# Fitting a nanobody to a Vibrio acyl-CoA synthetase

The surface this nanobody covers combines a helical stretch, a short loop and a neighbouring strand. It belongs to an acyl-CoA synthetase from Vibrio, and the sequence shown may be a single domain.

Target: MKALITILCMFFAFTATAGERMVQNNKKLYSDTFASKEEAINAGFNMYDSLASANDNQLRWKLNPTGQSVVGHSMNVESAQVRVEEVPVSRGTVEYRAIVDVDFNYRVNEDGR

Starting nanobody: QVQLQESGGGLVQAGGSLRLSCTASGRTSSLKRMGWFRQAPGKEREFVATVLLLTGGTDYADSVKGRFTISRDNAKNTVYLQMNSLKPEDTAVYYCAAGRNIRAGRASYYDYWGQGTQVTVSS

In silico complex, binder last:
Amino acid sequence: MKALITILCMFFAFTATAGERMVQNNKKLYSDTFASKEEAINAGFNMYDSLASANDNQLRWKLNPTGQSVVGHSMNVESAQVRVEEVPVSRGTVEYRAIVDVDFNYRVNEDGR
Amino acid sequence: QVQLQESGGGLVQAGGSLRLSCTASGRTSSLKRMGWFRQAPGKEREFVATVLLLTGGTDYADSVKGRFTISRDNAKNTVYLQMNSLKPEDTAVYYCAAGRNIRAGRASYYDYWGQGTQVTVSS
């Protein structure tokens, strides 16, 4: 009766999604080095803006989870944080670079791996 | 929980200007992005403008570029939409939206929504 029809629809939908799982990952994106901290901060903010505006293909390229069969359009950014680090270039001289620390998740095909 | 409170809607003649405000309250430290959508009668809700709270980076729908400016005041948890050179086609309910996601352009990226404010542009 009505309950049997609902169960059959759910069974059919369930079989269509078999073979995927969620993966959690992290990647650090680095800028070039700069003589001033202000330049590095600006570079980090530009990288953050670029990450925020990325379409699905651009996002996959930037985060590049190698060795995995990523399901198309499944990539999601959970968090992104901007920080700056010092880089010694000689005794008494430092330069600066930005790091955008990205936490993200995506689905992968179990059959492909 | 985040609550969004909008203000500044109203009636204005074509060519005029209007400024919308939206203040976020509650657990606002998790917000990464705020923006505006609009919905005219019989149409789907469409993206208008957005701003990243950390960097101040903005994006606009093509239909409003050069006429609308979004800005933020992080100390007040408030965003503004300055609307200049208004056209009858800008008539809609304007919704403030806030999200914990840095990605933009889709309504699904926004977790919190205001009640909407009517903007009417007369010819």

Numbering runs sequentially along each chain, without an antibody scheme. Every structure and binding outcome here is computed, with no affinity measurement behind it.

At the start, the binder's CDR2 loop lies against helix residues F45, Y48, D49 and A52, while CDR3 spans helix and strand, reaching target D56, L59 and V77. Each round mutates the working design, the best binder so far.

## CDR2 and its neighbours

Round 1 makes L54I, T55I and G57D. Binder L54 and T55 rest on target F45 and Y48, T55 also hydrogen-bonds to target D49, and G57 grazes that aspartate. Does this variant bind less well than the starting design?

Prediction: Yes, far less well. No reliable pose emerges, and the starting design stays. Isoleucine lacks threonine's hydrogen-bonding hydroxyl, and a new aspartate may repel D49.

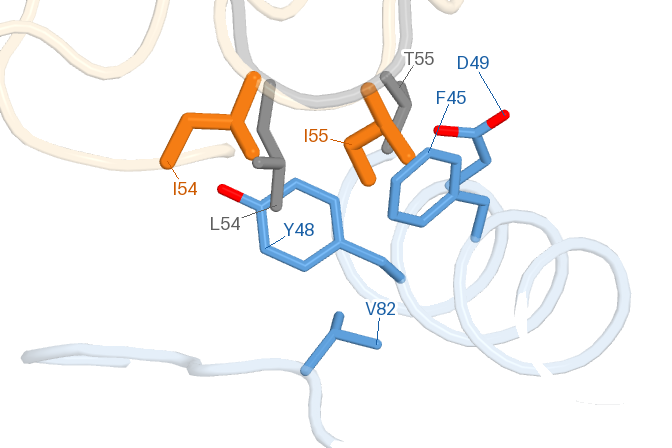
T55I and L54I laid onto the earlier pose, with old side chains gray, new ones orange and target F45, Y48, D49 and V82 blue. These views use one predicted model apiece and draw its polar contacts as dashes; the text counts only contacts that most of the models share.

Round 2 tries G57L and N101L. Binder G57 skims target D49, while N101 skims target N76 and V77. How does the pair alter recognition?

Prediction: Recognition is essentially unchanged, and neither mutation is kept. L57 leans on D49, but binder L52 loses its contact there, so the changes may cancel.

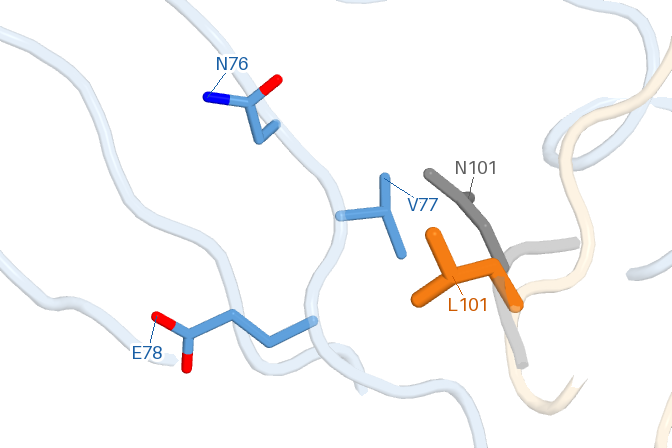
N101L beside target N76, V77 and E78.

Round 3 combines R33N and L54T. Binder R33 just reaches target A52, and L54 covers target F45 and Y48. Is the nanobody a worse binder afterwards?

Prediction: No, it binds about the same, so the starting design remains. N33 has no lasting contact, while T54 gives up F45 but hydrogen-bonds to Y48. New bonds from binder K32 and I102 to the strand's backbone may offset the lost packing.

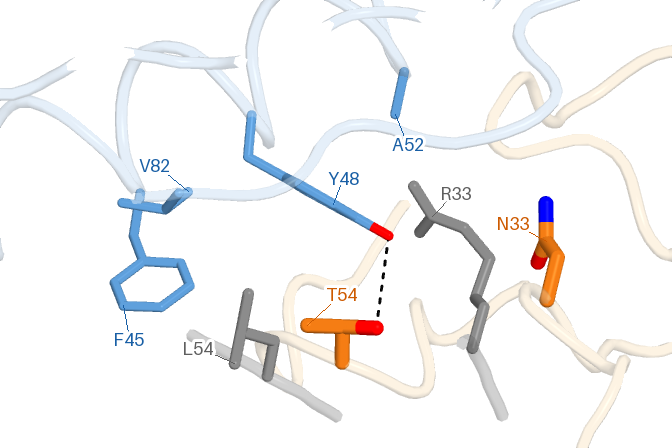
L54T and R33N with target F45, Y48, A52 and V82.

Round 4 brings R33S and G57H, replacing residues that only brush target A52 and D49, respectively. Does this variant bind less well than the working design?

Prediction: No, it binds better, and both mutations carry forward. H57 lies against D49, and S33 makes no steady contact. Binder N101 meets target N76, while I102 leaves target L51 but gains S79 and a backbone hydrogen bond with V77. These contacts may help, although similar ones appeared without benefit in rounds 2 and 3.

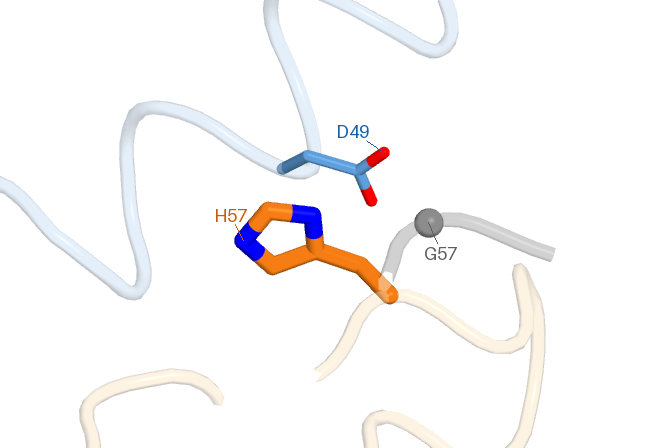
G57H next to target D49.

## CDR3 between helix and strand

Round 5 makes L54S and R103H. Binder L54 sits on target F45 and Y48. R103 hydrogen-bonds to the target backbone at A54 and M75, forms a salt bridge with D56, and lies along L59 and V77. How does recognition change?

Prediction: It worsens sharply, leaving no dependable pose, and the pair is dropped. Serine offers the aromatic rings little surface, and histidine probably cannot match arginine's reach. Either could be responsible.

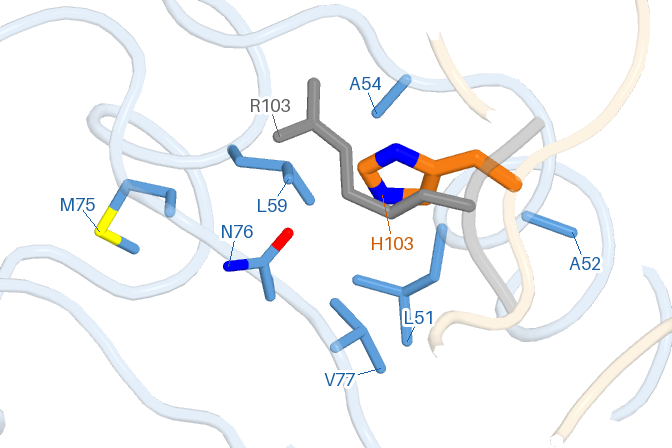
R103H among target A54, L59, M75 and V77.

Round 6 introduces R100T and Y109S. Binder R100 lightly touches target V77 and E78, as Y109 does target H73, M75 and N76. Is the result a worse binder?

Prediction: Yes, much worse, and it is set aside. T100 grazes E78 and S109 loses touch, while binder N101 and I102 both lose hydrogen bonds to the V77 backbone. The larger side chains may have been holding CDR3 in shape.

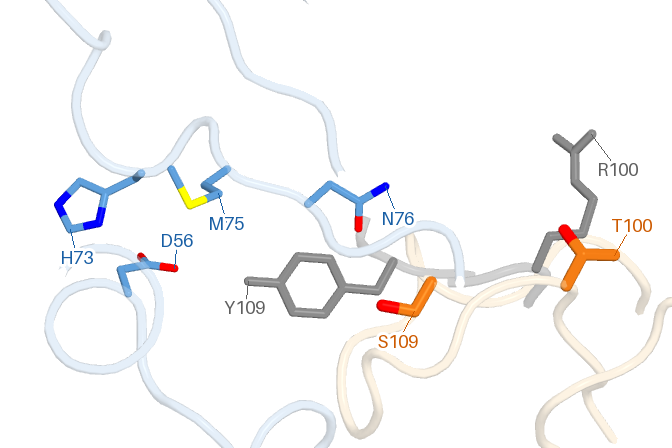
R100T and Y109S with target D56, H73, M75 and N76.

Round 7 pairs R103E with A104F. Binder R103 holds the salt bridge to target D56, and A104 shares a backbone hydrogen bond with target A52. Does this variant bind less well?

Prediction: Yes, far less well, so neither is retained. No convincing pose is found. Glutamate would put negative charge near D56, and phenylalanine may crowd the helix.

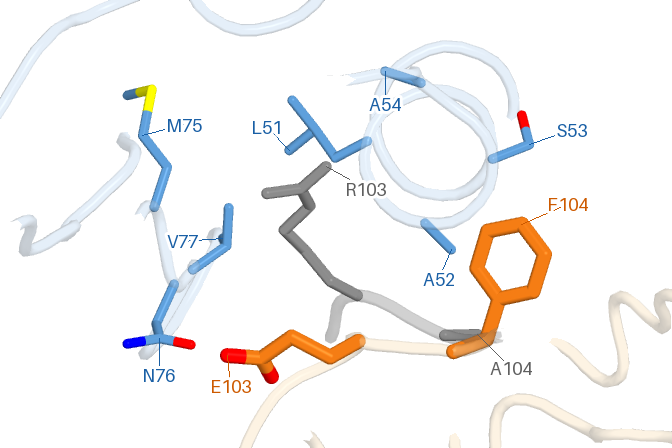
R103E and A104F laid onto the earlier pose, near target A52, A54, M75 and V77.

Round 8 makes R100H, N101S and R103K. Binder R100 skims the strand, N101 hydrogen-bonds to target N76 and the V77 backbone, and R103 links target A54, D56 and M75. What happens to recognition?

Prediction: It worsens, and the working design stands. H100 and S101 only brush the strand. K103 bonds to the target backbone at A52 and A54 but misses D56 and M75, suggesting that positive charge alone cannot replace arginine's broad hydrogen-bonding head.

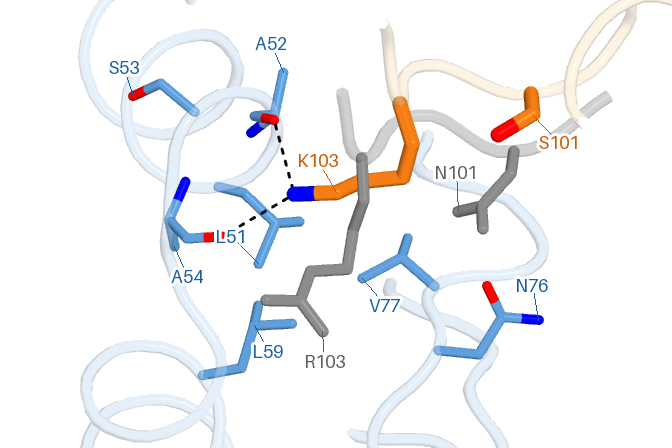
R103K and N101S beside target A52, A54, N76 and V77.

Round 9 tries I102L and A104I. Binder I102 nestles among target Y48, A52, V77, S79 and A80, while A104 bonds backbone to backbone with A52. Is the nanobody a worse binder for these mutations?

Prediction: No, it binds better, and both join the working design. L102 keeps Y48, A52 and V77, and I104 adds packing against A52 to its backbone bond. Binder R106 also gains a salt bridge with target D56. The added nonpolar contact and charge pairing plausibly outweigh losing S79 and A80.

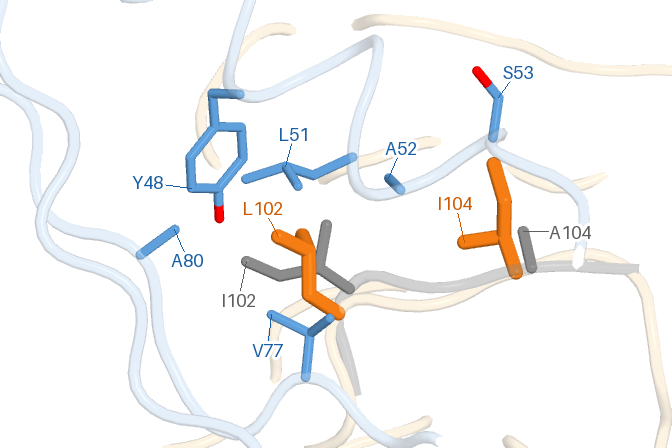
I102L and A104I near target Y48, A52 and V77, with the old binder laid onto the new pose.

## Polar contacts on helix and strand

Round 10 combines L52F, T55S and H57R. All three original residues touch target D49, T55 through a hydrogen bond. Binder L52 also meets target Y48 and A52, and T55 meets F45 and Y48. Does this variant bind less well?

Prediction: Yes, by a wide margin, and it is discarded. With no trustworthy pose, the cause is uncertain. Phenylalanine may be too bulky, and serine lacks threonine's methyl group for packing.

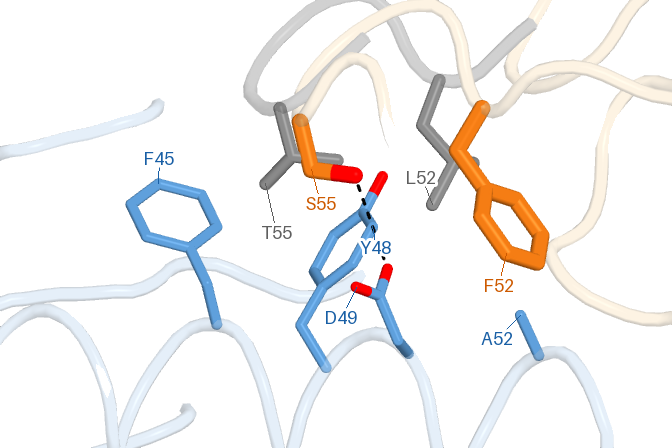
T55S and L52F against target F45, Y48, D49 and A52.

Round 11 makes N101H and R103K. Binder N101 bonds to target N76 and V77, and R103 to target A54, D56 and M75. How does this alter recognition?

Prediction: Recognition worsens greatly, and neither is kept. H101 merely skims the strand, K103 bonds only to the target backbone at A52 and A54, and binder R106 loses D56. As in round 8, a thinner polar network seems likely to blame, though the two positions cannot be separated.

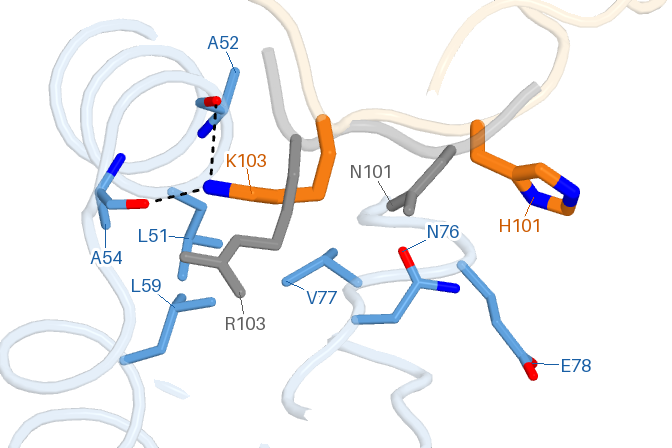
R103K and N101H with target A52, A54, N76, V77 and E78.

Round 12 brings T55V and N101D. Binder T55 hydrogen-bonds to target D49, and N101 to target N76 and the V77 backbone. Is this a worse binder than the working design?

Prediction: Yes, far worse, with no credible pose, so it is dropped. Both replacements preserve shape but remove a hydrogen-bond donor, which suggests that polar chemistry matters at one site or both.

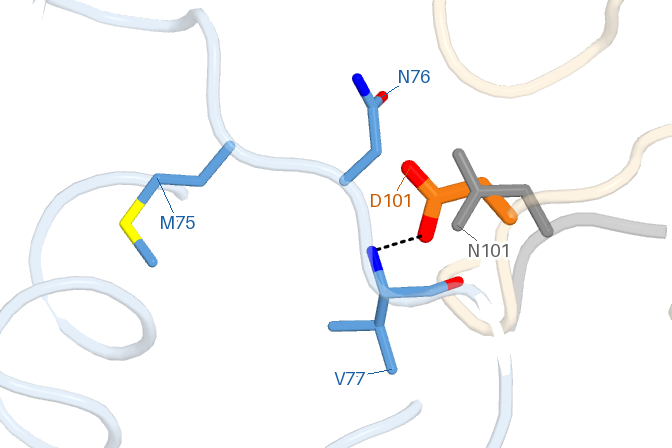
N101D near target M75, N76 and V77.

## Around target Y48 and V77

Round 13 makes K32Q, L102P and A107E. Binder K32 rests on target S79, L102 contacts target Y48 and A52 and bonds to the V77 backbone, and A107 has no regular partner. Does this variant bind less well?

Prediction: No, it binds better, and all three carry forward. The pose shifts, with Q32 hydrogen-bonding to Y48 and the backbone of target A80. Proline cannot donate a backbone hydrogen bond, but P102 fits among target Y48, L51, V77 and A80 and may stiffen the loop. Binder L54 reaches target V82, N101 trades its N76 bond for packing against V77 and E78, and E107 stays free. No single mutation can take the credit.

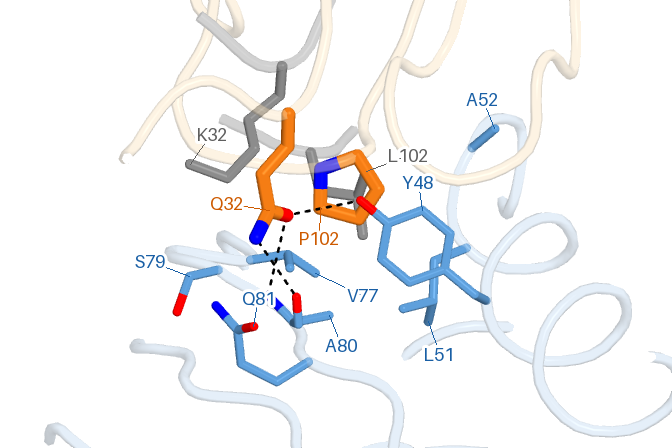
L102P and K32Q among target Y48, L51, V77, S79 and A80.

Round 14 tries P102I and I104L. Binder P102 sits between helix and strand, while I104 touches target A52 and bonds to its backbone. How does recognition respond?

Prediction: It worsens steeply, and the working design holds. Both new side chains still pack, but backbone bonds from binder 104 to A52 and from Q32 to target A80 disappear. Binder R103 regains a salt bridge with target D56, which apparently cannot compensate.

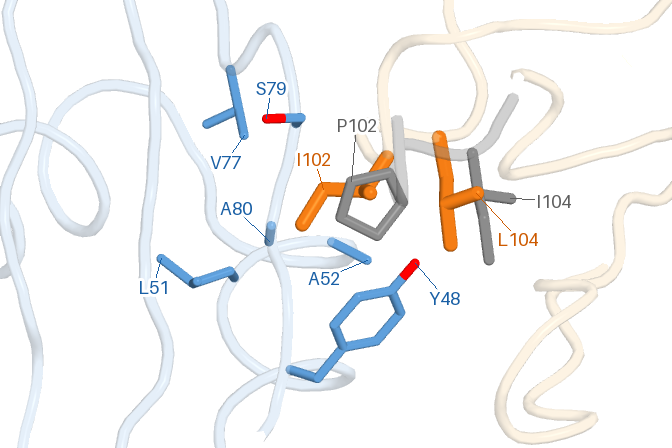
P102I and I104L beside target Y48, L51, A52, V77 and A80.

Round 15 combines P102A, R103Y and I104M. Binder P102 and I104 press on the helix, and R103 now bonds to the target backbone at L51, A52 and A54. Is the nanobody a worse binder afterwards?

Prediction: Yes, much worse, and none is kept. No reliable pose remains. Tyrosine probably cannot reproduce arginine's bonds, and alanine would fill less space than proline.

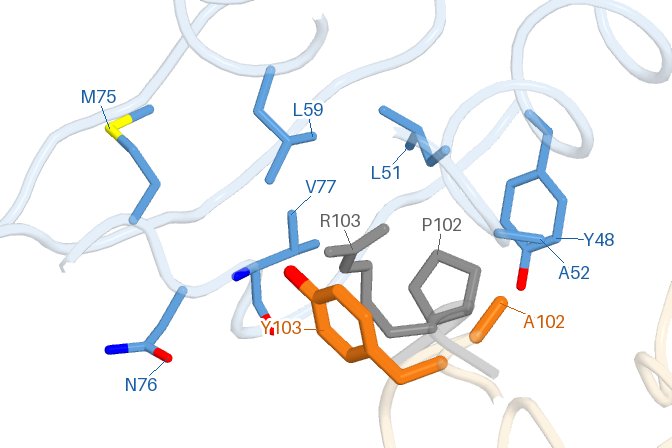
R103Y and P102A laid onto the earlier pose, near target Y48, L51, A52, L59 and V77.

Round 16 makes L54W, P102K and I104K. Binder L54 covers target F45, Y48 and V82, P102 meets target Y48, L51, V77 and A80, and I104 rests on target A52. Does this variant bind less well?

Prediction: Yes, far less well, and it is set aside without a convincing pose. The lysines would bring charge onto largely nonpolar surface, and tryptophan may not fit.

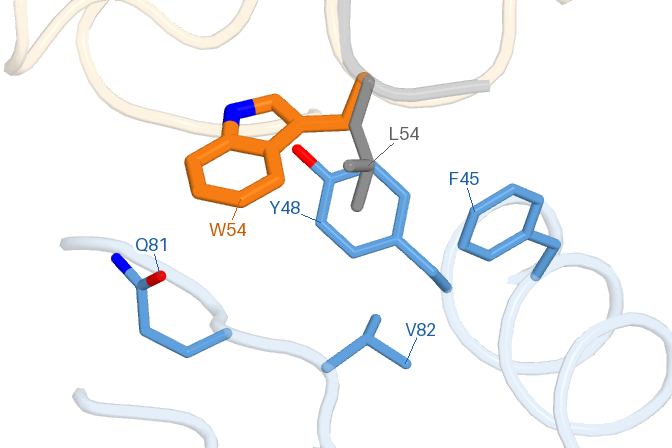
L54W laid onto the earlier pose, with target F45, Y48, Q81 and V82.

## The whole interface

The best design comes from round 13 and is predicted to bind far better than the start, with a confidently modelled interface. It carries K32Q, R33S, G57H, I102P, A104I and A107E.

Final nanobody: QVQLQESGGGLVQAGGSLRLSCTASGRTSSLQSMGWFRQAPGKEREFVATVLLLTGHTDYADSVKGRFTISRDNAKNTVYLQMNSLKPEDTAVYYCAAGRNPRIGRESYYDYWGQGTQVTVSS

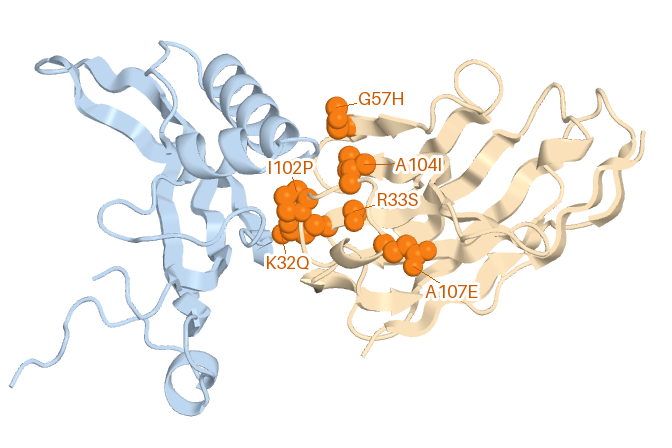
The final complex, with the target pale blue, the binder pale orange and side chains that differ from the start as orange spheres.

What does this target want? Over its F45, Y48 and D49, the predictions favor leucines at binder 52 and 54, a hydrogen-bonding threonine at 55 and histidine at 57, although threonine at 54 is tolerated in one pairing. Between helix and strand, they favor glutamine at 32 for hydrogen bonds, asparagine at 101, compact proline at 102, arginine at 103 to grip the target backbone, and nonpolar isoleucine at 104.

They disfavor replacing binder R103, shrinking R100 and Y109 together, placing acids near target D49 or D56, and pushing lysines or large rings into the nonpolar contacts. Because every round changes several residues, these preferences are best read as combinations.